Reading a nanobody interface on a sigma factor domain

The target is a Planctomycetota protein annotated as containing an RNA polymerase sigma factor 70 region 4 type 2 domain; the sequence may cover only part of it. The site is largely helical, with adjoining loops and the C-terminal tail. All structures and binding effects here are computed, and none is measured.

Target sequence: MNFEAKEGFAGTDAAEQKYKTLKMAIVSLTPFDRNVLQLRWADNLSRHETASVLSRDPASVLAAENRLRSWMRERIKVAELALI

Starting nanobody: QVQLQESGGGLVQAGGSLRLSCAASRSISFLISLNWYRQPPGMQRELVATIFPDGETAYADSVKGRFTISRDRARNTVYLQMNSLKPEDTGVYYCNAERLHVVGLSKEDYWGQGTQVTVSS

A model of the two together, with the target as the first chain:
Amino acid sequence: MNFEAKEGFAGTDAAEQKYKTLKMAIVSLTPFDRNVLQLRWADNLSRHETASVLSRDPASVLAAENRLRSWMRERIKVAELALI
Amino acid sequence: QVQLQESGGGLVQAGGSLRLSCAASRSISFLISLNWYRQPPGMQRELVATIFPDGETAYADSVKGRFTISRDRARNTVYLQMNSLKPEDTGVYYCNAERLHVVGLSKEDYWGQGTQVTVSS
Repeated sequence: MNFEAKEGFAGTDAAEQKYKTLKMAIVSLTPFDRNVLQLRWADNLSRHETASVLSRDPASVLAAENRLRSWMRERIKVAELALI
Repeated sequence: QVQLQESGGGLVQAGGSLRLSCAASRSISFLISLNWYRQPPGMQRELVATIFPDGETAYADSVKGRFTISRDRARNTVYLQMNSLKPEDTGVYYCNAERLHVVGLSKEDYWGQGTQVTVSS
């Protein structure tokens, strides 16, 4: 283990809580919807690129995107999921 | 693939200041935290400062009041402003990003190569 200030460092506790919160929100998604979430939002692939990687119709990816947008409105803001 | 590149290290006298930069090759989604670590000579790497996506920050006790972590979203860059430097701040400083890998439900860590900071008395 290369971490030295883990105990008592409030940032470490907050990071772990954030990780658990994100994980719990994602558990409810189907495997296909998780793949679309990863590729479209985490990896910034286009709908066409995502469809190609998953060997599916772009229409299937769009349907997943719509489900994911609804899911995000209910649980997690996109801005809180994104960006350096 | 996200790549992190640190810069801004160097030699500075005690009481001086340095500003470290860490540039990411692209934006990072599902970010858990952005971190600065340091590894003093002959010692284990230690967490120094953290910034979260919402802008909250956290610091090791040894640097509170002297170091400030910040970011520039437009440049995909995170900074560490180090003031009132002491010889014990000497070490290699590493930039680190943690994000959630959505499919695997696991943490992904990205590390820079490090930048040397040497504080002379």

Numbering runs sequentially along each chain, rather than by an antibody scheme. Every edit is in the nanobody, and each design is built on and compared with the best so far, the incumbent.

Would Ser33Ile in CDR1 with Val102Ala in CDR3 tighten or loosen the predicted grip on the target?

Result: Neither, likely, so the incumbent stays. Ser33 only grazes the target's Ala15, whereas isoleucine rests against its Tyr19. Alanine gives up valine's contacts with target Ile26 and Arg34 but keeps Leu37 and Gln38, including a hydrogen bond from its own backbone to Gln38. The nanobody shifts position, and gains and losses may cancel.

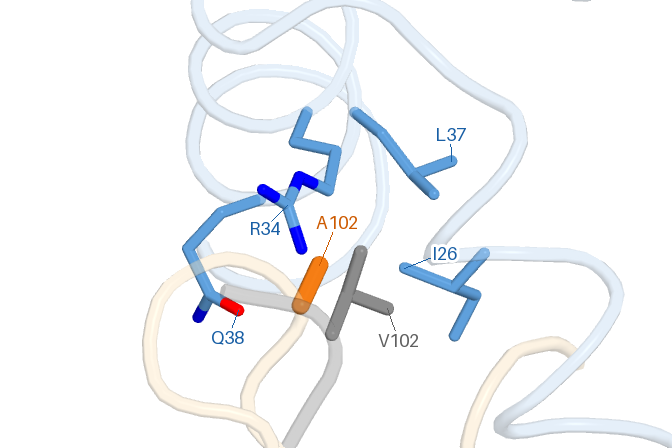
Val102Ala with target Ile26, Arg34, Leu37 and Gln38; close-ups show the old side chain in gray, the new in orange and target residues in blue. These views use one predicted model apiece and draw its polar contacts as dashes; the text goes by what most predictions agree on, which may be fewer bonds.

Would Arg26Gln in CDR1 with Ala58Gln in CDR2 be expected to raise or lower binding?

Result: Neither; binding would likely be unchanged. Gln26 loses arginine's hydrogen bond to the target's Ala42 backbone and its contact with Asp43. Gln58 trades a nonpolar contact with target Phe9 for a hydrogen bond to the Gly11 backbone.

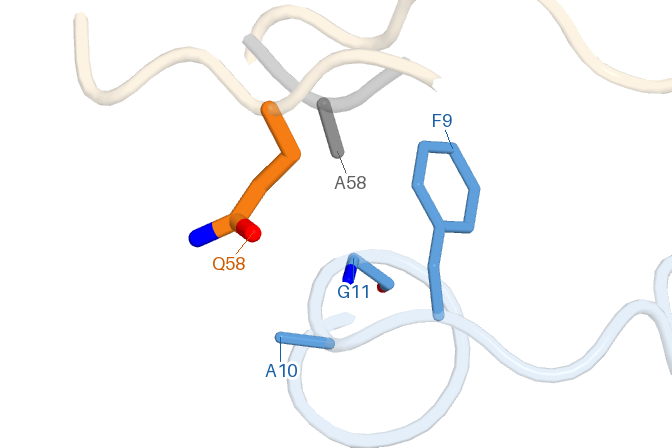
Ala58Gln beside target Phe9, Ala10 and Gly11.

Does Leu31Phe in CDR1, together with Val102Ala, make the modelled nanobody stick better?

Result: No, predicted binding worsens. The variant has no reliable placement, so its contacts cannot explain the loss. Leu31 originally lies loosely near the target's Leu22 and tail. Since Ala102 was tolerated earlier, the bulkier Phe31 is the likelier culprit.

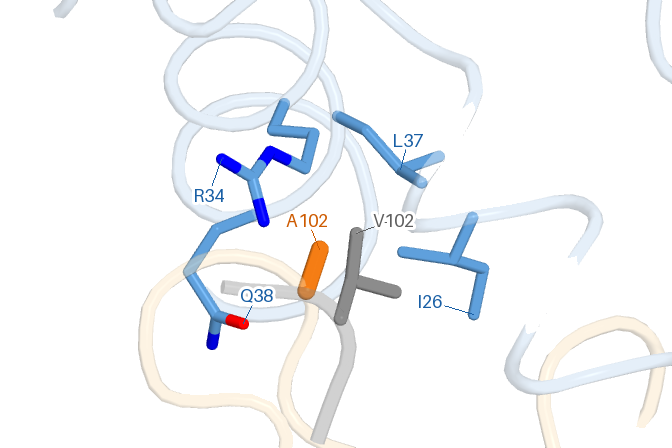
Val102Ala with target Ile26, Arg34, Leu37 and Gln38.

Can a design with Ile32Phe in CDR1 and Val102Trp out-bind the incumbent in prediction?

Result: No, it falls far short. Ile32 lies against the target's Ala15 and Tyr19, while Val102 nestles among its Ile26, Arg34, Leu37 and Gln38. No dependable complex emerges. Large rings may overfill these spaces, though neither edit can be blamed alone.

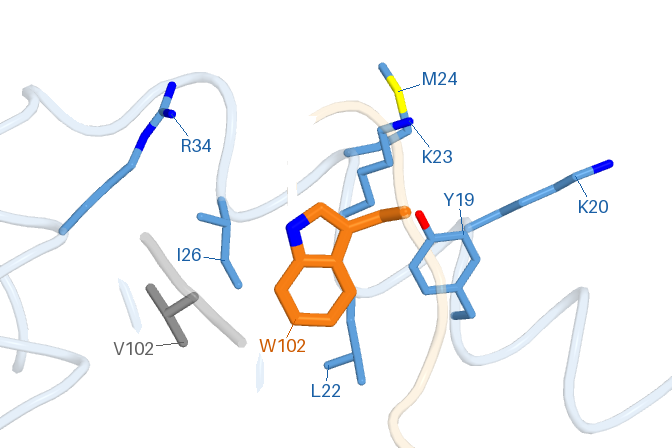
Val102Trp laid onto the earlier design's pose, near target Leu22, Lys23, Ile26 and Arg34.

Would Ser33Val with Glu98Pro in CDR3 tighten or loosen the computed grip?

Result: Loosen it greatly. Both original residues merely brush the target's Ala15, and the variant's position is too uncertain to read. Proline removes a backbone hydrogen-bond donor and may distort the base of CDR3.

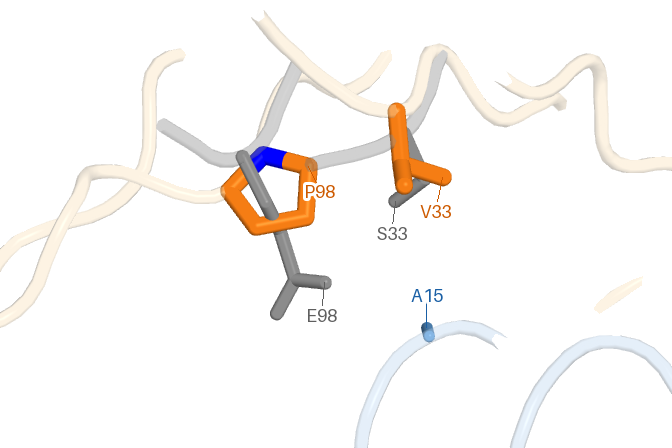
Ser33Val and Glu98Pro laid onto the earlier design's pose, near target Ala15.

Would Arg26Val with Phe52Gln in CDR2 be expected to raise or lower binding?

Result: Neither, most likely. Val26 gives up the hydrogen bond to target Ala42. Phe52 covers the target's Gly11, Ala14 and Ala15; glutamine keeps Ala15 and hydrogen-bonds to the Gly11 backbone. New polar links to target Lys6, including a salt bridge from nanobody Glu98, may offset the losses.

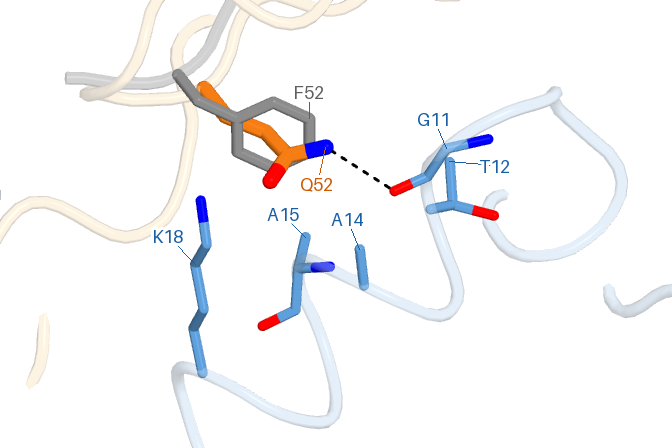
Phe52Gln with target Gly11, Ala14 and Ala15.

Does Ala58Phe, with Asp109Gln in CDR3, make the modelled nanobody stick better?

Result: Yes, predicted binding improves, and this design becomes the incumbent. Alanine reaches only the target's Phe9, but the ring also spreads over Ala10, Gly11 and Ala14, whose small size lets a flat side chain come close. Gln109 just skims target Phe3, where aspartate had no lasting contact. The ring is the more plausible contributor, though it is not tested alone.

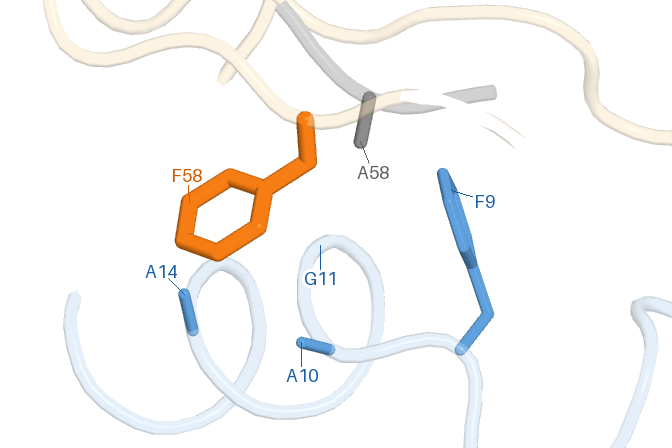
Ala58Phe with target Phe9, Ala10, Gly11 and Ala14.

Can Arg99Thr in CDR3 with Val102Ala out-bind the incumbent in prediction?

Result: Yes, and both edits are carried forward. In the incumbent, Arg99 only grazes the target's Ala42, and threonine makes no lasting contact. Ala102 loses target Arg34 but retains Ile26, Leu37 and the hydrogen bond to Gln38. Nanobody Leu100 gains target Lys23, so a smaller residue at 102 may let the loop settle closer.

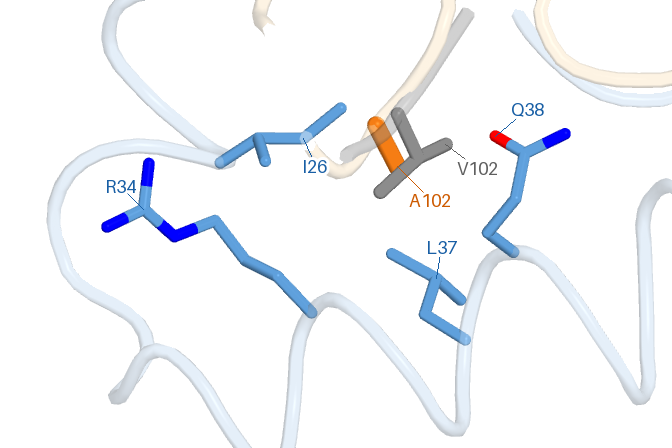
Val102Ala among target Ile26, Arg34, Leu37 and Gln38.

Would Arg26Asp with Ser27Arg, both in CDR1, tighten or loosen the predicted grip?

Result: Neither, likely, and the incumbent stands. Asp26 exchanges the hydrogen bond to the target's Ala42 for one to Asn44. Position 27 touches the target only lightly with either side chain. Even reversing the charge at 26 seems tolerable.

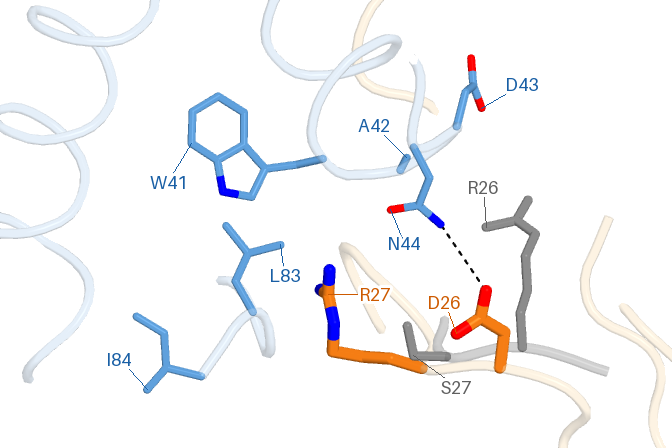
Arg26Asp and Ser27Arg near target Trp41, Ala42, Asn44 and Leu83.

Would Arg26Phe with Val103Thr in CDR3 be expected to raise or lower binding?

Result: Neither; the prediction is about level. Phe26 leans on the target's Asn44 instead of bonding to Ala42. Val103 sits against target Asn35 and Gln38, and the similarly shaped threonine hydrogen-bonds to Asn35 instead. Those polar neighbours plausibly suit either residue.

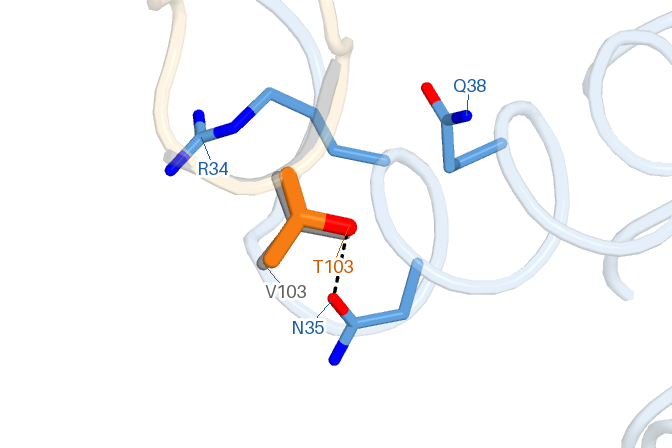
Val103Thr with target Arg34, Asn35 and Gln38.

Does Thr99Arg with Gly104Ser, both in CDR3, make the modelled nanobody stick better?

Result: Yes, predicted binding improves, giving a new incumbent. The restored arginine hydrogen-bonds to the target's Ala42 backbone, which threonine does not reach. Neither glycine nor serine at 104 holds a contact, though serine might steady the loop. The arginine's return suggests that the earlier gain owed more to Ala102 than to Thr99.

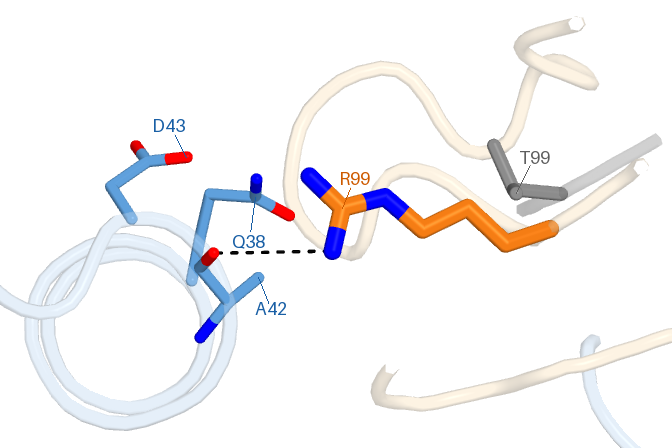
Thr99Arg near target Gln38, Ala42 and Asp43.

Can Phe30Tyr in CDR1 with Val103Met out-bind the incumbent in prediction?

Result: No, it falls short. Phe30 lies among the target's Leu37, Ala42 and Leu81. Tyrosine adds a hydrogen bond to the Leu37 backbone and pairs its own backbone with Leu81, but no longer packs against that leucine. Met103 keeps target Asn35 and Gln38 and adds Leu39. The contacts do not clearly explain the loss; burying a hydroxyl among nonpolar residues may be costly.

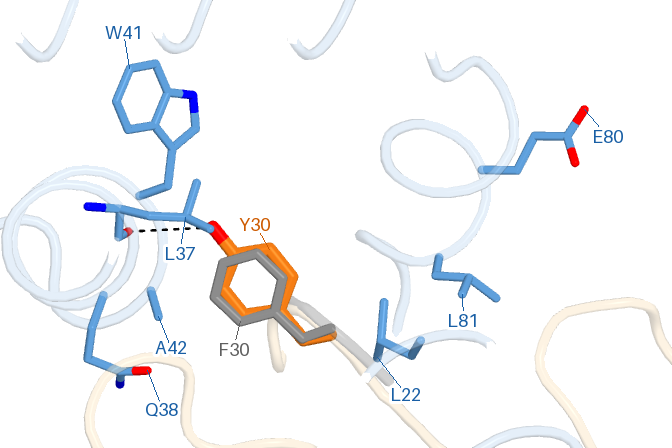
Phe30Tyr with target Leu37, Ala42 and Leu81.

Would Ile28Pro in CDR1 with Ser106Gly in CDR3 tighten or loosen the computed grip?

Result: Neither, likely. Proline loses isoleucine's faint contact with the target's tail, and position 106 skims target Tyr19 either way. Both positions appear peripheral.

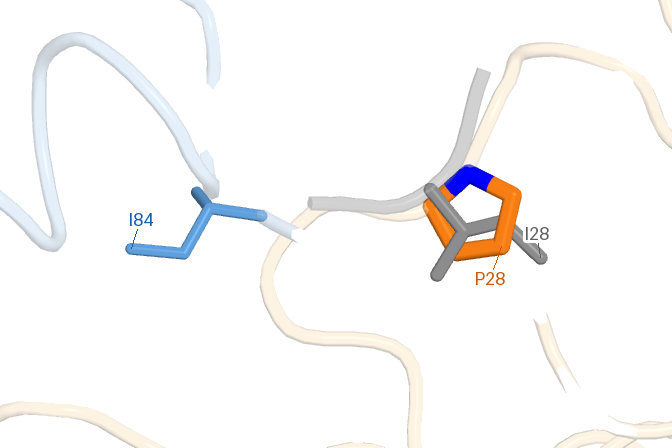
Ile28Pro near target Ile84.

Would Ser33Ile with Ala102Pro be expected to raise or lower binding?

Result: Lower it, most likely. Ile33 reaches the target's Tyr19 and Leu22, where serine had no lasting contact. Proline, lacking a backbone NH, loses the hydrogen bond to target Gln38 and the contact with Ile26, though its backbone bonds to Arg34. The nanobody shifts, and its Ser29 lets go of target Trp41 and Ala42. Ile33 was tolerated alongside alanine earlier, which casts suspicion on proline.

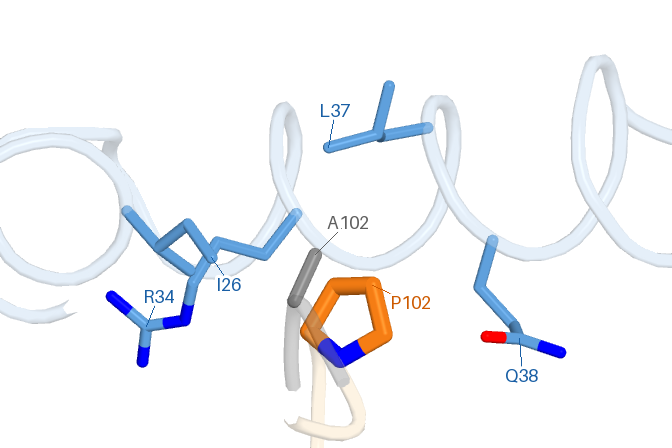
Ala102Pro with target Ile26, Arg34, Leu37 and Gln38.

Does Phe30Ser with Leu31Phe make the modelled nanobody stick better?

Result: No, predicted binding becomes far worse. Serine abandons the target's Leu37, Ala42 and Leu81, and Phe31 makes no lasting contact to compensate. Nanobody Ser29 and Ile32 lose contacts too. Phe30 probably anchors the loop, although Phe31 also appeared in an earlier losing design.

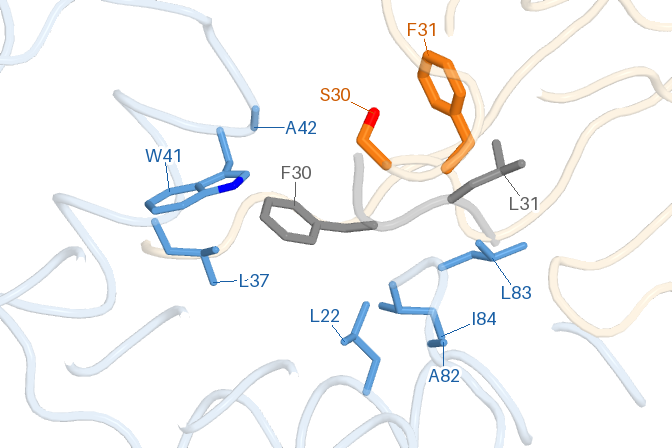
Phe30Ser and Leu31Phe near target Leu22, Leu37, Trp41 and Ala42.

Can Leu31Val with Leu100Asp in CDR3 out-bind the incumbent in prediction?

Result: No, it falls far short, with no trustworthy docked arrangement. Leu31 touches the target only lightly, but Leu100 fits among its Tyr19, Leu22, Lys23 and Ile26. A carboxylate in that largely greasy patch would shed water for little return, making Asp100 the likelier cause.

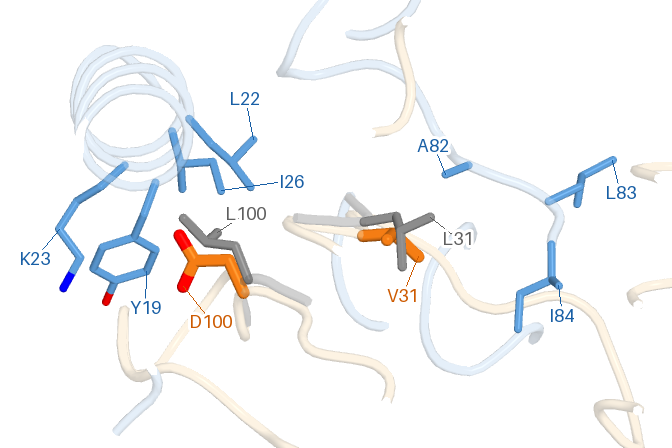
Leu100Asp and Leu31Val with target Tyr19, Leu22, Lys23, Ile26 and Ile84.

Would Glu56Leu in CDR2 with Ala102Gly tighten or loosen the predicted grip?

Result: Loosen it greatly. Leucine forfeits glutamate's salt bridge with the target's Lys18 and finds no replacement. Glycine keeps the hydrogen bond to target Gln38 but has no methyl group to set against Ile26 and Leu37. Either loss could matter.

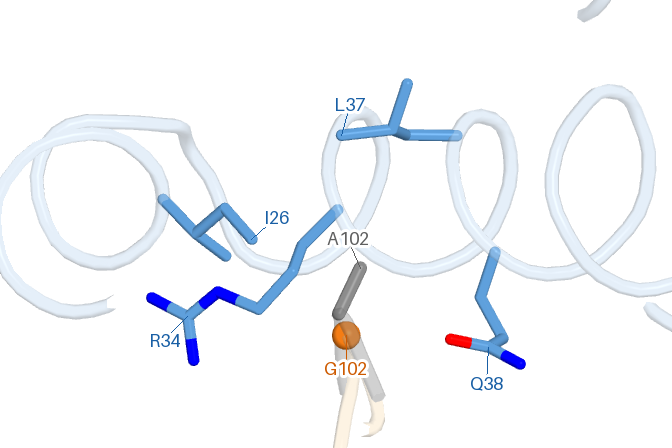
Ala102Gly with target Ile26, Arg34, Leu37 and Gln38.

The best design overall carries Ala58Phe, Val102Ala, Gly104Ser and Asp109Gln. It is predicted to bind far better than the starting nanobody, with a confidently modelled interface.

Final nanobody: QVQLQESGGGLVQAGGSLRLSCAASRSISFLISLNWYRQPPGMQRELVATIFPDGETFYADSVKGRFTISRDRARNTVYLQMNSLKPEDTGVYYCNAERLHAVSLSKEQYWGQGTQVTVSS

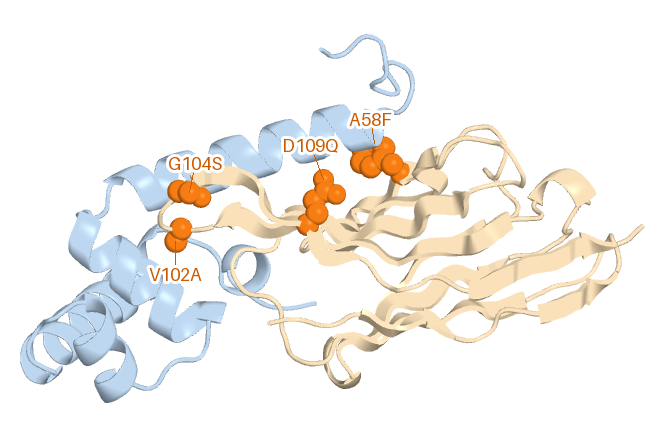
The final complex, with the target in pale blue, the nanobody in pale orange and side chains that differ from the start as orange spheres.

What does this target want from a binder? Because edits came in pairs, single-position preferences are inferences. The predictions favor a nonpolar core: nanobody Phe30 against target Leu37, Ala42 and Leu81; Ile32 against Ala15 and Tyr19; and Leu100 and Leu105 along the helix bearing Tyr19, Lys23 and Ile26. They favor an aromatic ring at 58 over the target's Phe9 to Ala14 stretch, and alanine at 102, small but still nonpolar, with its backbone free to bond to target Gln38.

Around that core, the favored design bonds Ser29 and Arg99 to the target backbone at Trp41 and Ala42. Its Asp54 and Glu56 pair with target Lys18, and its Lys107 with target Glu16. Nanobody positions 26, 27, 28 and 106 look permissive. The predictions argue against serine or tyrosine at 30, added bulk at 31 or 32, removing the acid at 56, proline at 98, aspartate at 100, and tryptophan, proline or glycine at 102.